Researcher: The target is an RRM domain-containing protein from Gnathostomata, possibly just one domain of it: MNKLYIGNLSENAAPSDLESIFKDGPFLVKTGYTFVDYPDESWALKAIEALSGKIELQGKPIEVEHSVPKRCHHSEHHQTDPI

The starting binder is a nanobody: DVQLVESGGGLVQPGGSLRLSCAASGFTSSNALESWFRQAPGKEREFIGAINVRTGRPYYAVSEKGRFTISRDNSKNTLYLQMNSLRPEDTAVYYCAADDEDNPFPPPEDFQYWGQGTLVTVSS

Here is the predicted structure of the unmutated complex.
Amino acid sequence: MNKLYIGNLSENAAPSDLESIFKDGPFLVKTGYTFVDYPDESWALKAIEALSGKIELQGKPIEVEHSVPKRCHHSEHHQTDPI
Amino acid sequence: DVQLVESGGGLVQPGGSLRLSCAASGFTSSNALESWFRQAPGKEREFIGAINVRTGRPYYAVSEKGRFTISRDNSKNTLYLQMNSLRPEDTAVYYCAADDEDNPFPPPEDFQYWGQGTLVTVSS
Repeated sequence: MNKLYIGNLSENAAPSDLESIFKDGPFLVKTGYTFVDYPDESWALKAIEALSGKIELQGKPIEVEHSVPKRCHHSEHHQTDPI
Repeated sequence: DVQLVESGGGLVQPGGSLRLSCAASGFTSSNALESWFRQAPGKEREFIGAINVRTGRPYYAVSEKGRFTISRDNSKNTLYLQMNSLRPEDTAVYYCAADDEDNPFPPPEDFQYWGQGTLVTVSS
């Protein structure tokens, strides 16, 4: 899955506004941002190029970027098999 | 047979207003995106904005500074572009475009269907 970060959203941005752009919903919209999952990397890259800083919602240009992958669950790999 | 037919273009004075229409027919899907573009002489085609037919929510290019409004009348299957405070640099051929739900991820420039365009001239 190619997860995109969508930022610089107005506090009034609704999930339906994002469906008009990304055709995926429903979205969980946080204050100022959300995420969109693309199943195809080439479409995710096209979306970044076509949309980031180039379209606006409610007067604010949106930001579209690759989401930074979550780090591994543990930076420490201690095996703690007690038994 | 998908058809998009623009209308409402013409000559308008600076500071005036004009509403363009795009009549859409022949779609087999009810969940489509529809958009407006323009192309001035000697310039690349420029995205104006788009609307989702299902949600009725539009979005706009950053380059549009709030003078243009996109809306849709679903009972007439017609897309509108309301243009206010027109300037000579708005002179262009205006196109509508549409994407069927069969291609859920295209950027607006890759939409499948395009109208023939309608000319808007802003001049004294």

Where do they meet?

Modeller: Numbering sequentially along each chain, not by an antibody scheme, CDR2 lies against the target's polar S16–I21 helix. The framework meets the target's K54–E56 loop, and CDR3 reaches target K23 and the helix bearing W43 and K46. All structures and binding changes here are computational predictions, not observations. Each variant is compared with the reference, the best design so far.

Researcher: Choose one label for R54E+R57W: beneficial, detrimental or neutral.

Modeller: Detrimental, by prediction. These CDR2 arginines form salt bridges with target E19 and D17, respectively, and the variant has no reliable placement. Removing both positive charges and adding a negative one probably suits this acidic patch poorly.

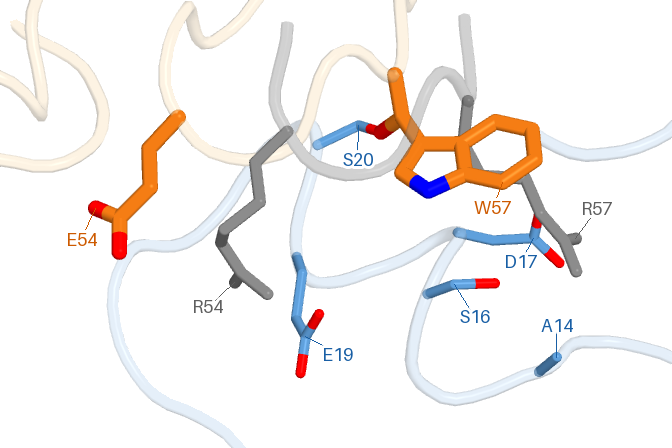
R54E+R57W near target S16, D17, E19 and S20, with old side chains gray, new ones orange and target residues blue. These views use one predicted model apiece and draw its polar contacts as dashes; the description keeps to bonds found in a majority of the models.

Researcher: Before I order N52R+D99E, does it hurt binding?

Modeller: No, it is predicted to help, and becomes the reference. In CDR2, N52 hydrogen-bonds to target E19's backbone; arginine bonds to S20's and also lies against K23. In CDR3, E99 loses aspartate's salt bridge to target K23, and binder L33 and N103 lose contacts there too. Arginine's reach may outweigh those losses, though neither change is isolated.

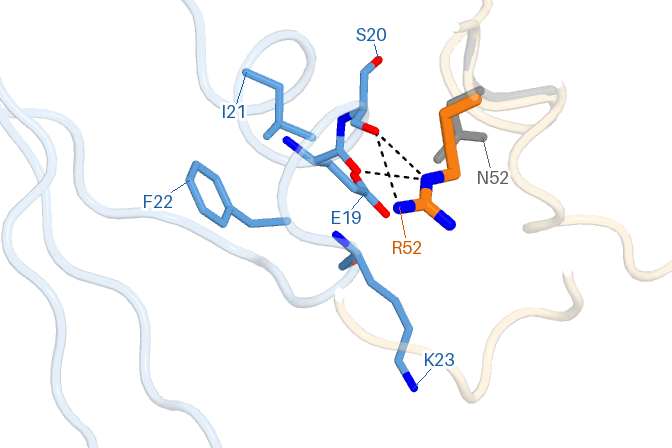
N52R beside target residues E19 to K23.

Researcher: Does R52Y+Y59R favour binding or disfavour it?

Modeller: The prediction strongly disfavours it. In the reference, these CDR2 residues both contact target S20, and Y59 also covers I21 and I55. No convincing arrangement emerges for the variant, perhaps partly because a charge is a poor partner for two isoleucines.

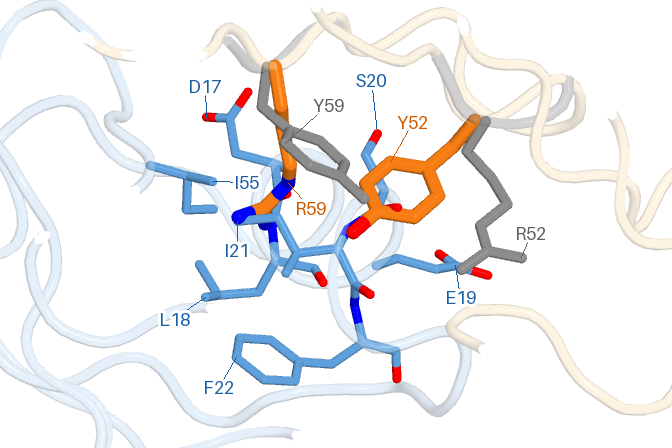
R52Y+Y59R laid onto the reference pose, near target S20, I21 and I55.

Researcher: What affinity change is expected for N31D+R52K?

Modeller: A predicted decrease. CDR1's position 31 loses a faint touch on target K23. Lysine at 52 bonds to target E19's backbone and rests on S20, but misses K23, suggesting that positive charge alone may not replace arginine.

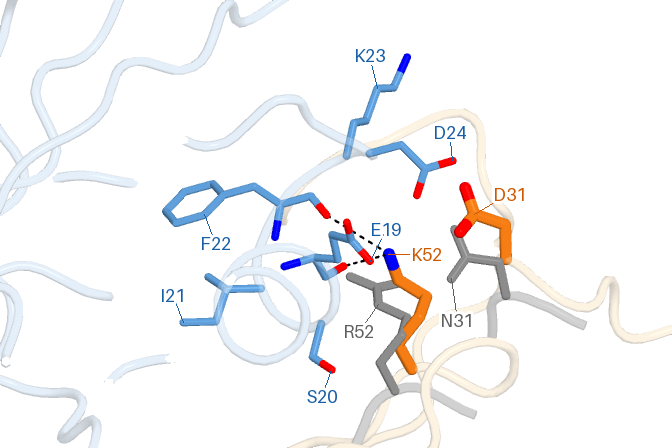
N31D+R52K beside target residues E19 to D24.

Researcher: Good or bad for binding: P107L+E109S?

Modeller: Good, as modelled, and both CDR3 changes carry forward. P107 has no steady contact in the reference, whereas leucine grazes target K46 and A50; position 109 has none either way. Binder P104 leaves target Y38, while F105 gains packing on target W43, K46 and A47, so the loop may sit better against that helix.

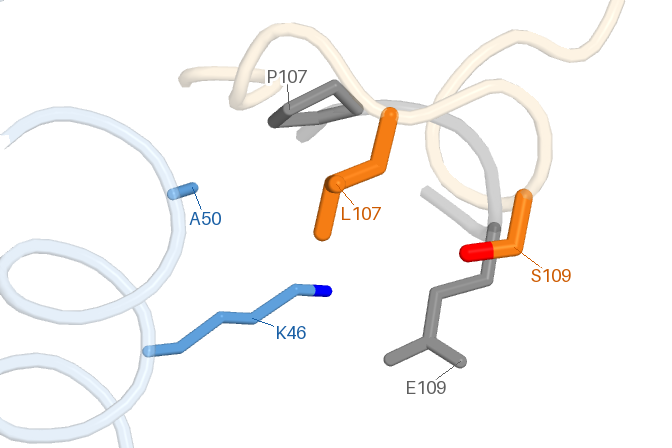
P107L+E109S with target K46 and A50.

Researcher: Suppose T55L+D102R is introduced. What happens to binding?

Modeller: It is predicted to weaken. In CDR2, leucine keeps threonine's contact with target E19 but lacks the hydroxyl that bonds to S20. Binder R52 also loses its packing on that serine, although L107 gains some on target K46. CDR3's position 102 only brushes target K23 before and after, so the losses at S20 are the likelier cause.

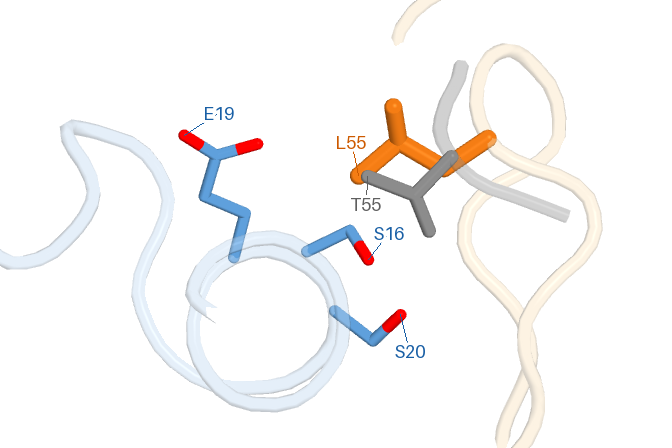
T55L beside target S16, E19 and S20.

Researcher: Is N31S+R52W beneficial, detrimental or neutral?

Modeller: Highly detrimental in the prediction, with no dependable pose. In the current reference, N31 and R52 both lean on target K23, and R52 bonds to the backbones of target E19 and S20. A rigid indole probably cannot reproduce those bonds.

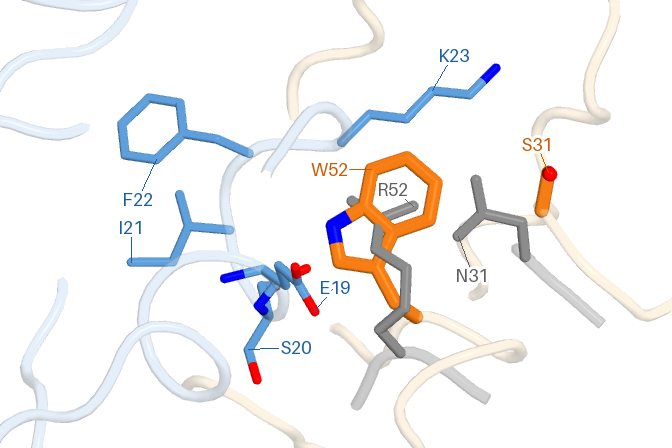
N31S+R52W near target residues E19 to K23.

Researcher: Would D102P+N103F hurt binding if I ordered it?

Modeller: Yes, predicted binding suffers. CDR3's N103 nestles against target F22 and K23 and hydrogen-bonds to K23's backbone; phenylalanine retains only the K23 packing. Proline loses position 102's glancing contact and may also constrain the loop.

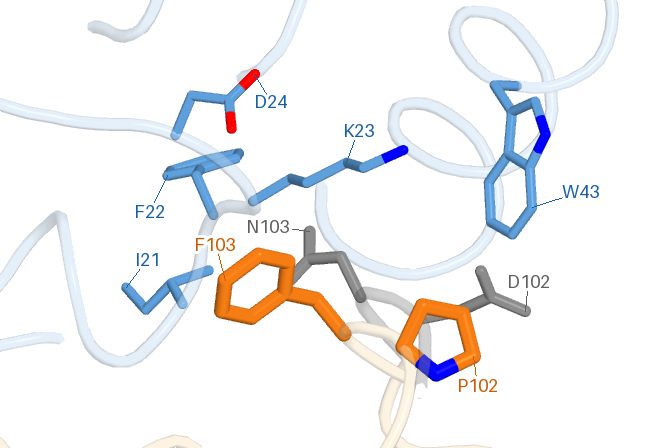
D102P+N103F with target I21 to D24 and W43.

Researcher: Is binding favoured or disfavoured by R52H+D102Q?

Modeller: Strongly disfavoured, as computed. Histidine touches target E19 and S20 without arginine's backbone bonds, and Q102 has no lasting contact. Binder L33 and E99 pick up target K23, but D110 loses its salt bridge to target K46. Histidine may be too short for arginine's role.

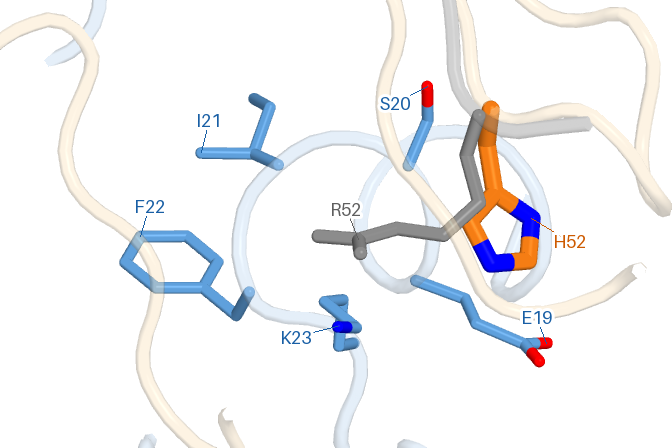
R52H beside target residues E19 to K23.

Researcher: How is affinity expected to change with Y59A+D102S?

Modeller: A large decrease is predicted. Alanine keeps target I21 but gives up tyrosine's contacts with S20 and I55, and binder R52 and T55 lose their hydrogen bonds to target S20. Position 102 still skims target K23. The ring may support the surrounding CDR2 contacts.

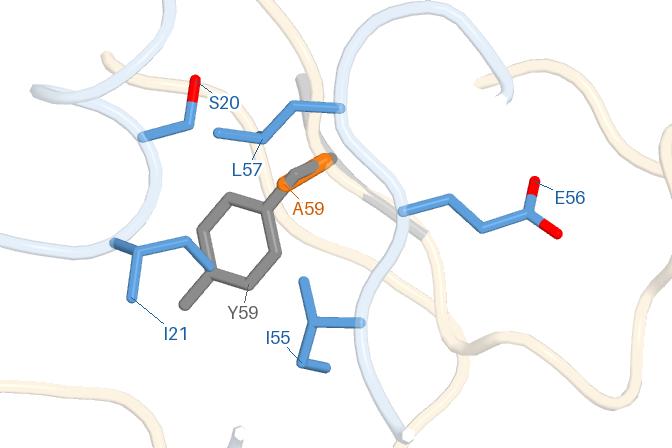
Y59A near target S20, I21 and I55 to L57.

Researcher: Is R52S+R57S good or bad for binding?

Modeller: Very bad, by prediction. S52 merely rests on target S20. S57 hydrogen-bonds to target D17 in place of a salt bridge and loses S16. Binder F105 and P106 also shed helix contacts, and new bonds to target K23 apparently do not compensate.

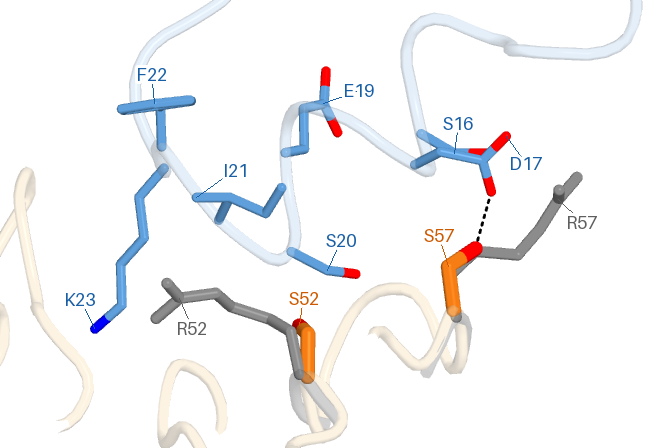
R52S+R57S with target S16, D17 and E19 to K23.

Researcher: What would happen to binding with Y59A+P106G?

Modeller: It is expected to weaken greatly. A59 again reaches only target I21, and the same neighbouring bonds to S20 disappear, which points to the missing tyrosine. In CDR3, glycine trades proline's packing on target L51 for faint contacts with I21 to K23, possibly loosening the loop.

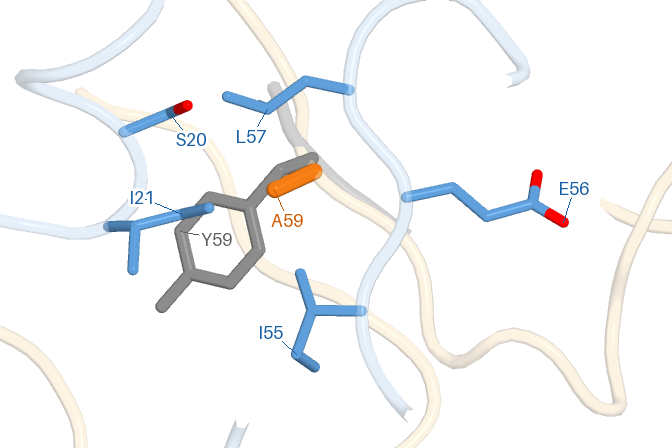
Y59A beside target S20, I21 and I55 to L57.

Researcher: Which label fits R52N+R57L: beneficial, detrimental or neutral?

Modeller: Severely detrimental, as modelled. Asparagine keeps the bond to target E19's backbone but loses the S20 bond and K23 contact. Leucine still lies on target S16 and D17 but cannot form a salt bridge. Both changes remove polar interactions, and either could contribute.

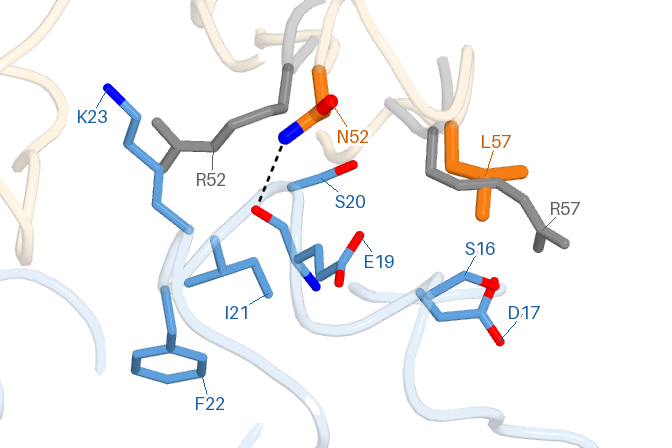
R52N+R57L near target S16, D17 and E19 to K23.

Researcher: Before R57L+Y59F goes on the order sheet, does it hurt binding?

Modeller: Yes, computed binding drops. Phenylalanine preserves tyrosine's packing on target S20, I21 and I55, while leucine again forfeits the salt bridge to target D17. That lost charge pair is the more evident explanation, though a role for tyrosine's hydroxyl remains possible.

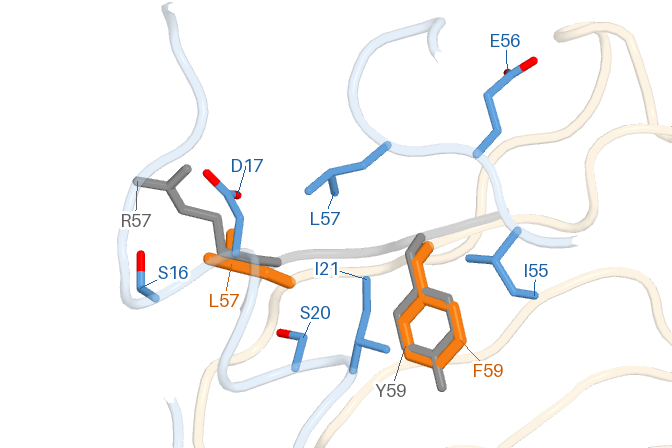
R57L+Y59F with target S16, D17, S20, I21 and I55.

Researcher: Does E99D+P104A favour binding or disfavour it?

Modeller: It favours predicted binding and becomes the reference, returning position 99 to aspartate. Neither CDR3 position has a steady contact beforehand, and afterwards A104 only grazes target I21, so their own contacts explain little. Binder F105 gains target F22 and L107 settles against target K46; removing a proline may let the loop adjust.

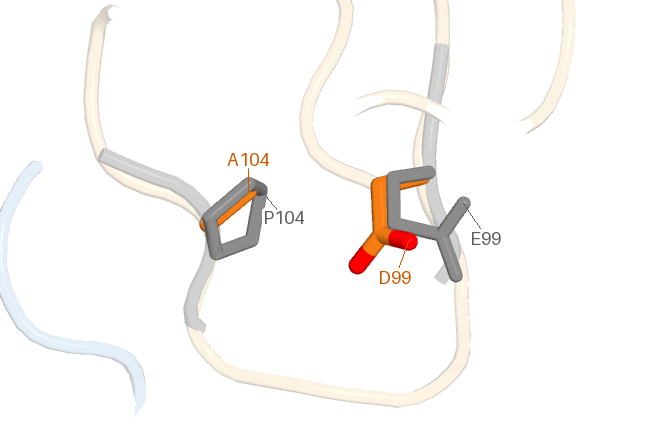
E99D+P104A, with no target residue close enough to be drawn.

Researcher: What is the expected affinity change for F105Y+P106Q?

Modeller: A steep predicted decrease. Binder F105 sits among target F22, W43, K46, A47 and L51. Tyrosine hydrogen-bonds to target Y38 and touches I21 and A50, but leaves F22, W43 and K46. Glutamine bonds to target A50's backbone while losing L51. On this largely hydrophobic surface, new hydrogen bonds seem not to repay the displaced packing.

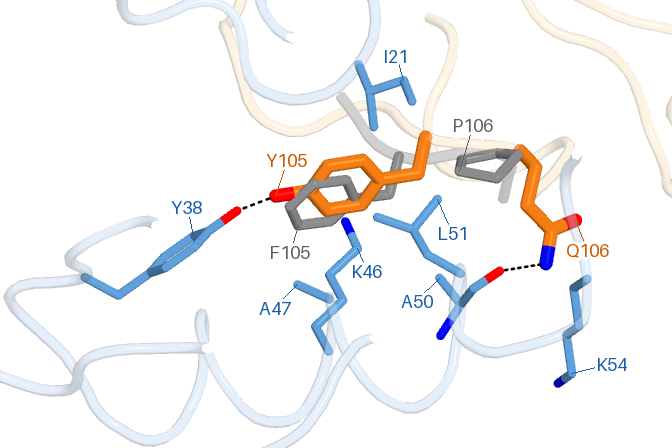
F105Y+P106Q near target I21, Y38, K46, A47, A50 and L51.

Researcher: Good or bad for binding: R57S+F105L?

Modeller: Bad, in the prediction. Serine again replaces the salt bridge to target D17 with a hydrogen bond. Leucine keeps phenylalanine's helix contacts but misses target F22. Lost charge, reduced bulk or both may outweigh binder P106's new contact with target I55.

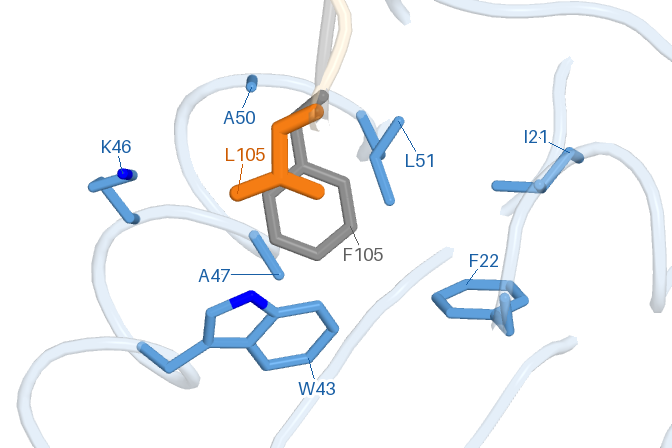
F105L among target F22, W43, K46, A47 and L51.

Researcher: Suppose the binder carries F105L+D110N. What happens?

Modeller: Modelled binding weakens. Here leucine misses both target F22 and L51. Neutral N110 in CDR3 loses the salt bridge to target K46, and binder L107 slips off that lysine too. The two changes' costs cannot be separated.

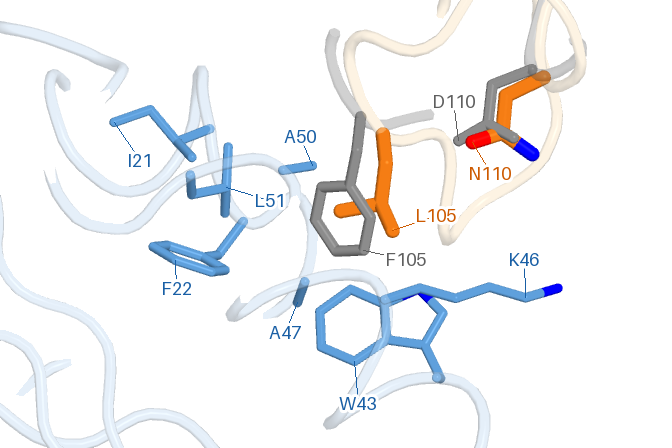
F105L+D110N with target F22, W43, K46, A47 and L51.

Researcher: Which design ranks highest overall?

Modeller: The one carrying N52R+P104A+P107L+E109S, predicted to bind far better than the start, with a confidently modelled interface: DVQLVESGGGLVQPGGSLRLSCAASGFTSSNALESWFRQAPGKEREFIGAIRVRTGRPYYAVSEKGRFTISRDNSKNTLYLQMNSLRPEDTAVYYCAADDEDNAFPLPSDFQYWGQGTLVTVSS

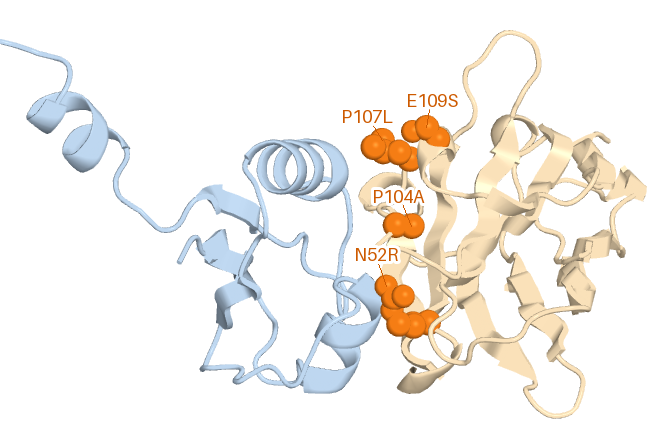
The whole final complex, with the target pale blue, the binder pale orange and side chains that differ from the start as orange spheres.

Researcher: What does this target want from a binder?

Modeller: The changes come in pairs, so individual roles are inferences. In CDR2, the predictions favour arginine at 52 to bond with the target's E19 and S20 backbone, and at 54 and 57 to pair with target E19 and D17. They also favour a hydroxyl at 55 for target S20 and an aromatic ring at 59 over target I21 and I55. Framework F47, Y60 and V62 hold the target's K54–E56 loop, but are never varied.

In CDR3, they favour N103 bonding to target K23's backbone, phenylalanine at 105 between target F22 and the W43 helix, nonpolar P106 and L107 alongside, and an acid at 110 facing target K46. They argue against replacing the CDR2 arginines, shrinking 59 or 105, or adding polar groups at 105 and 106.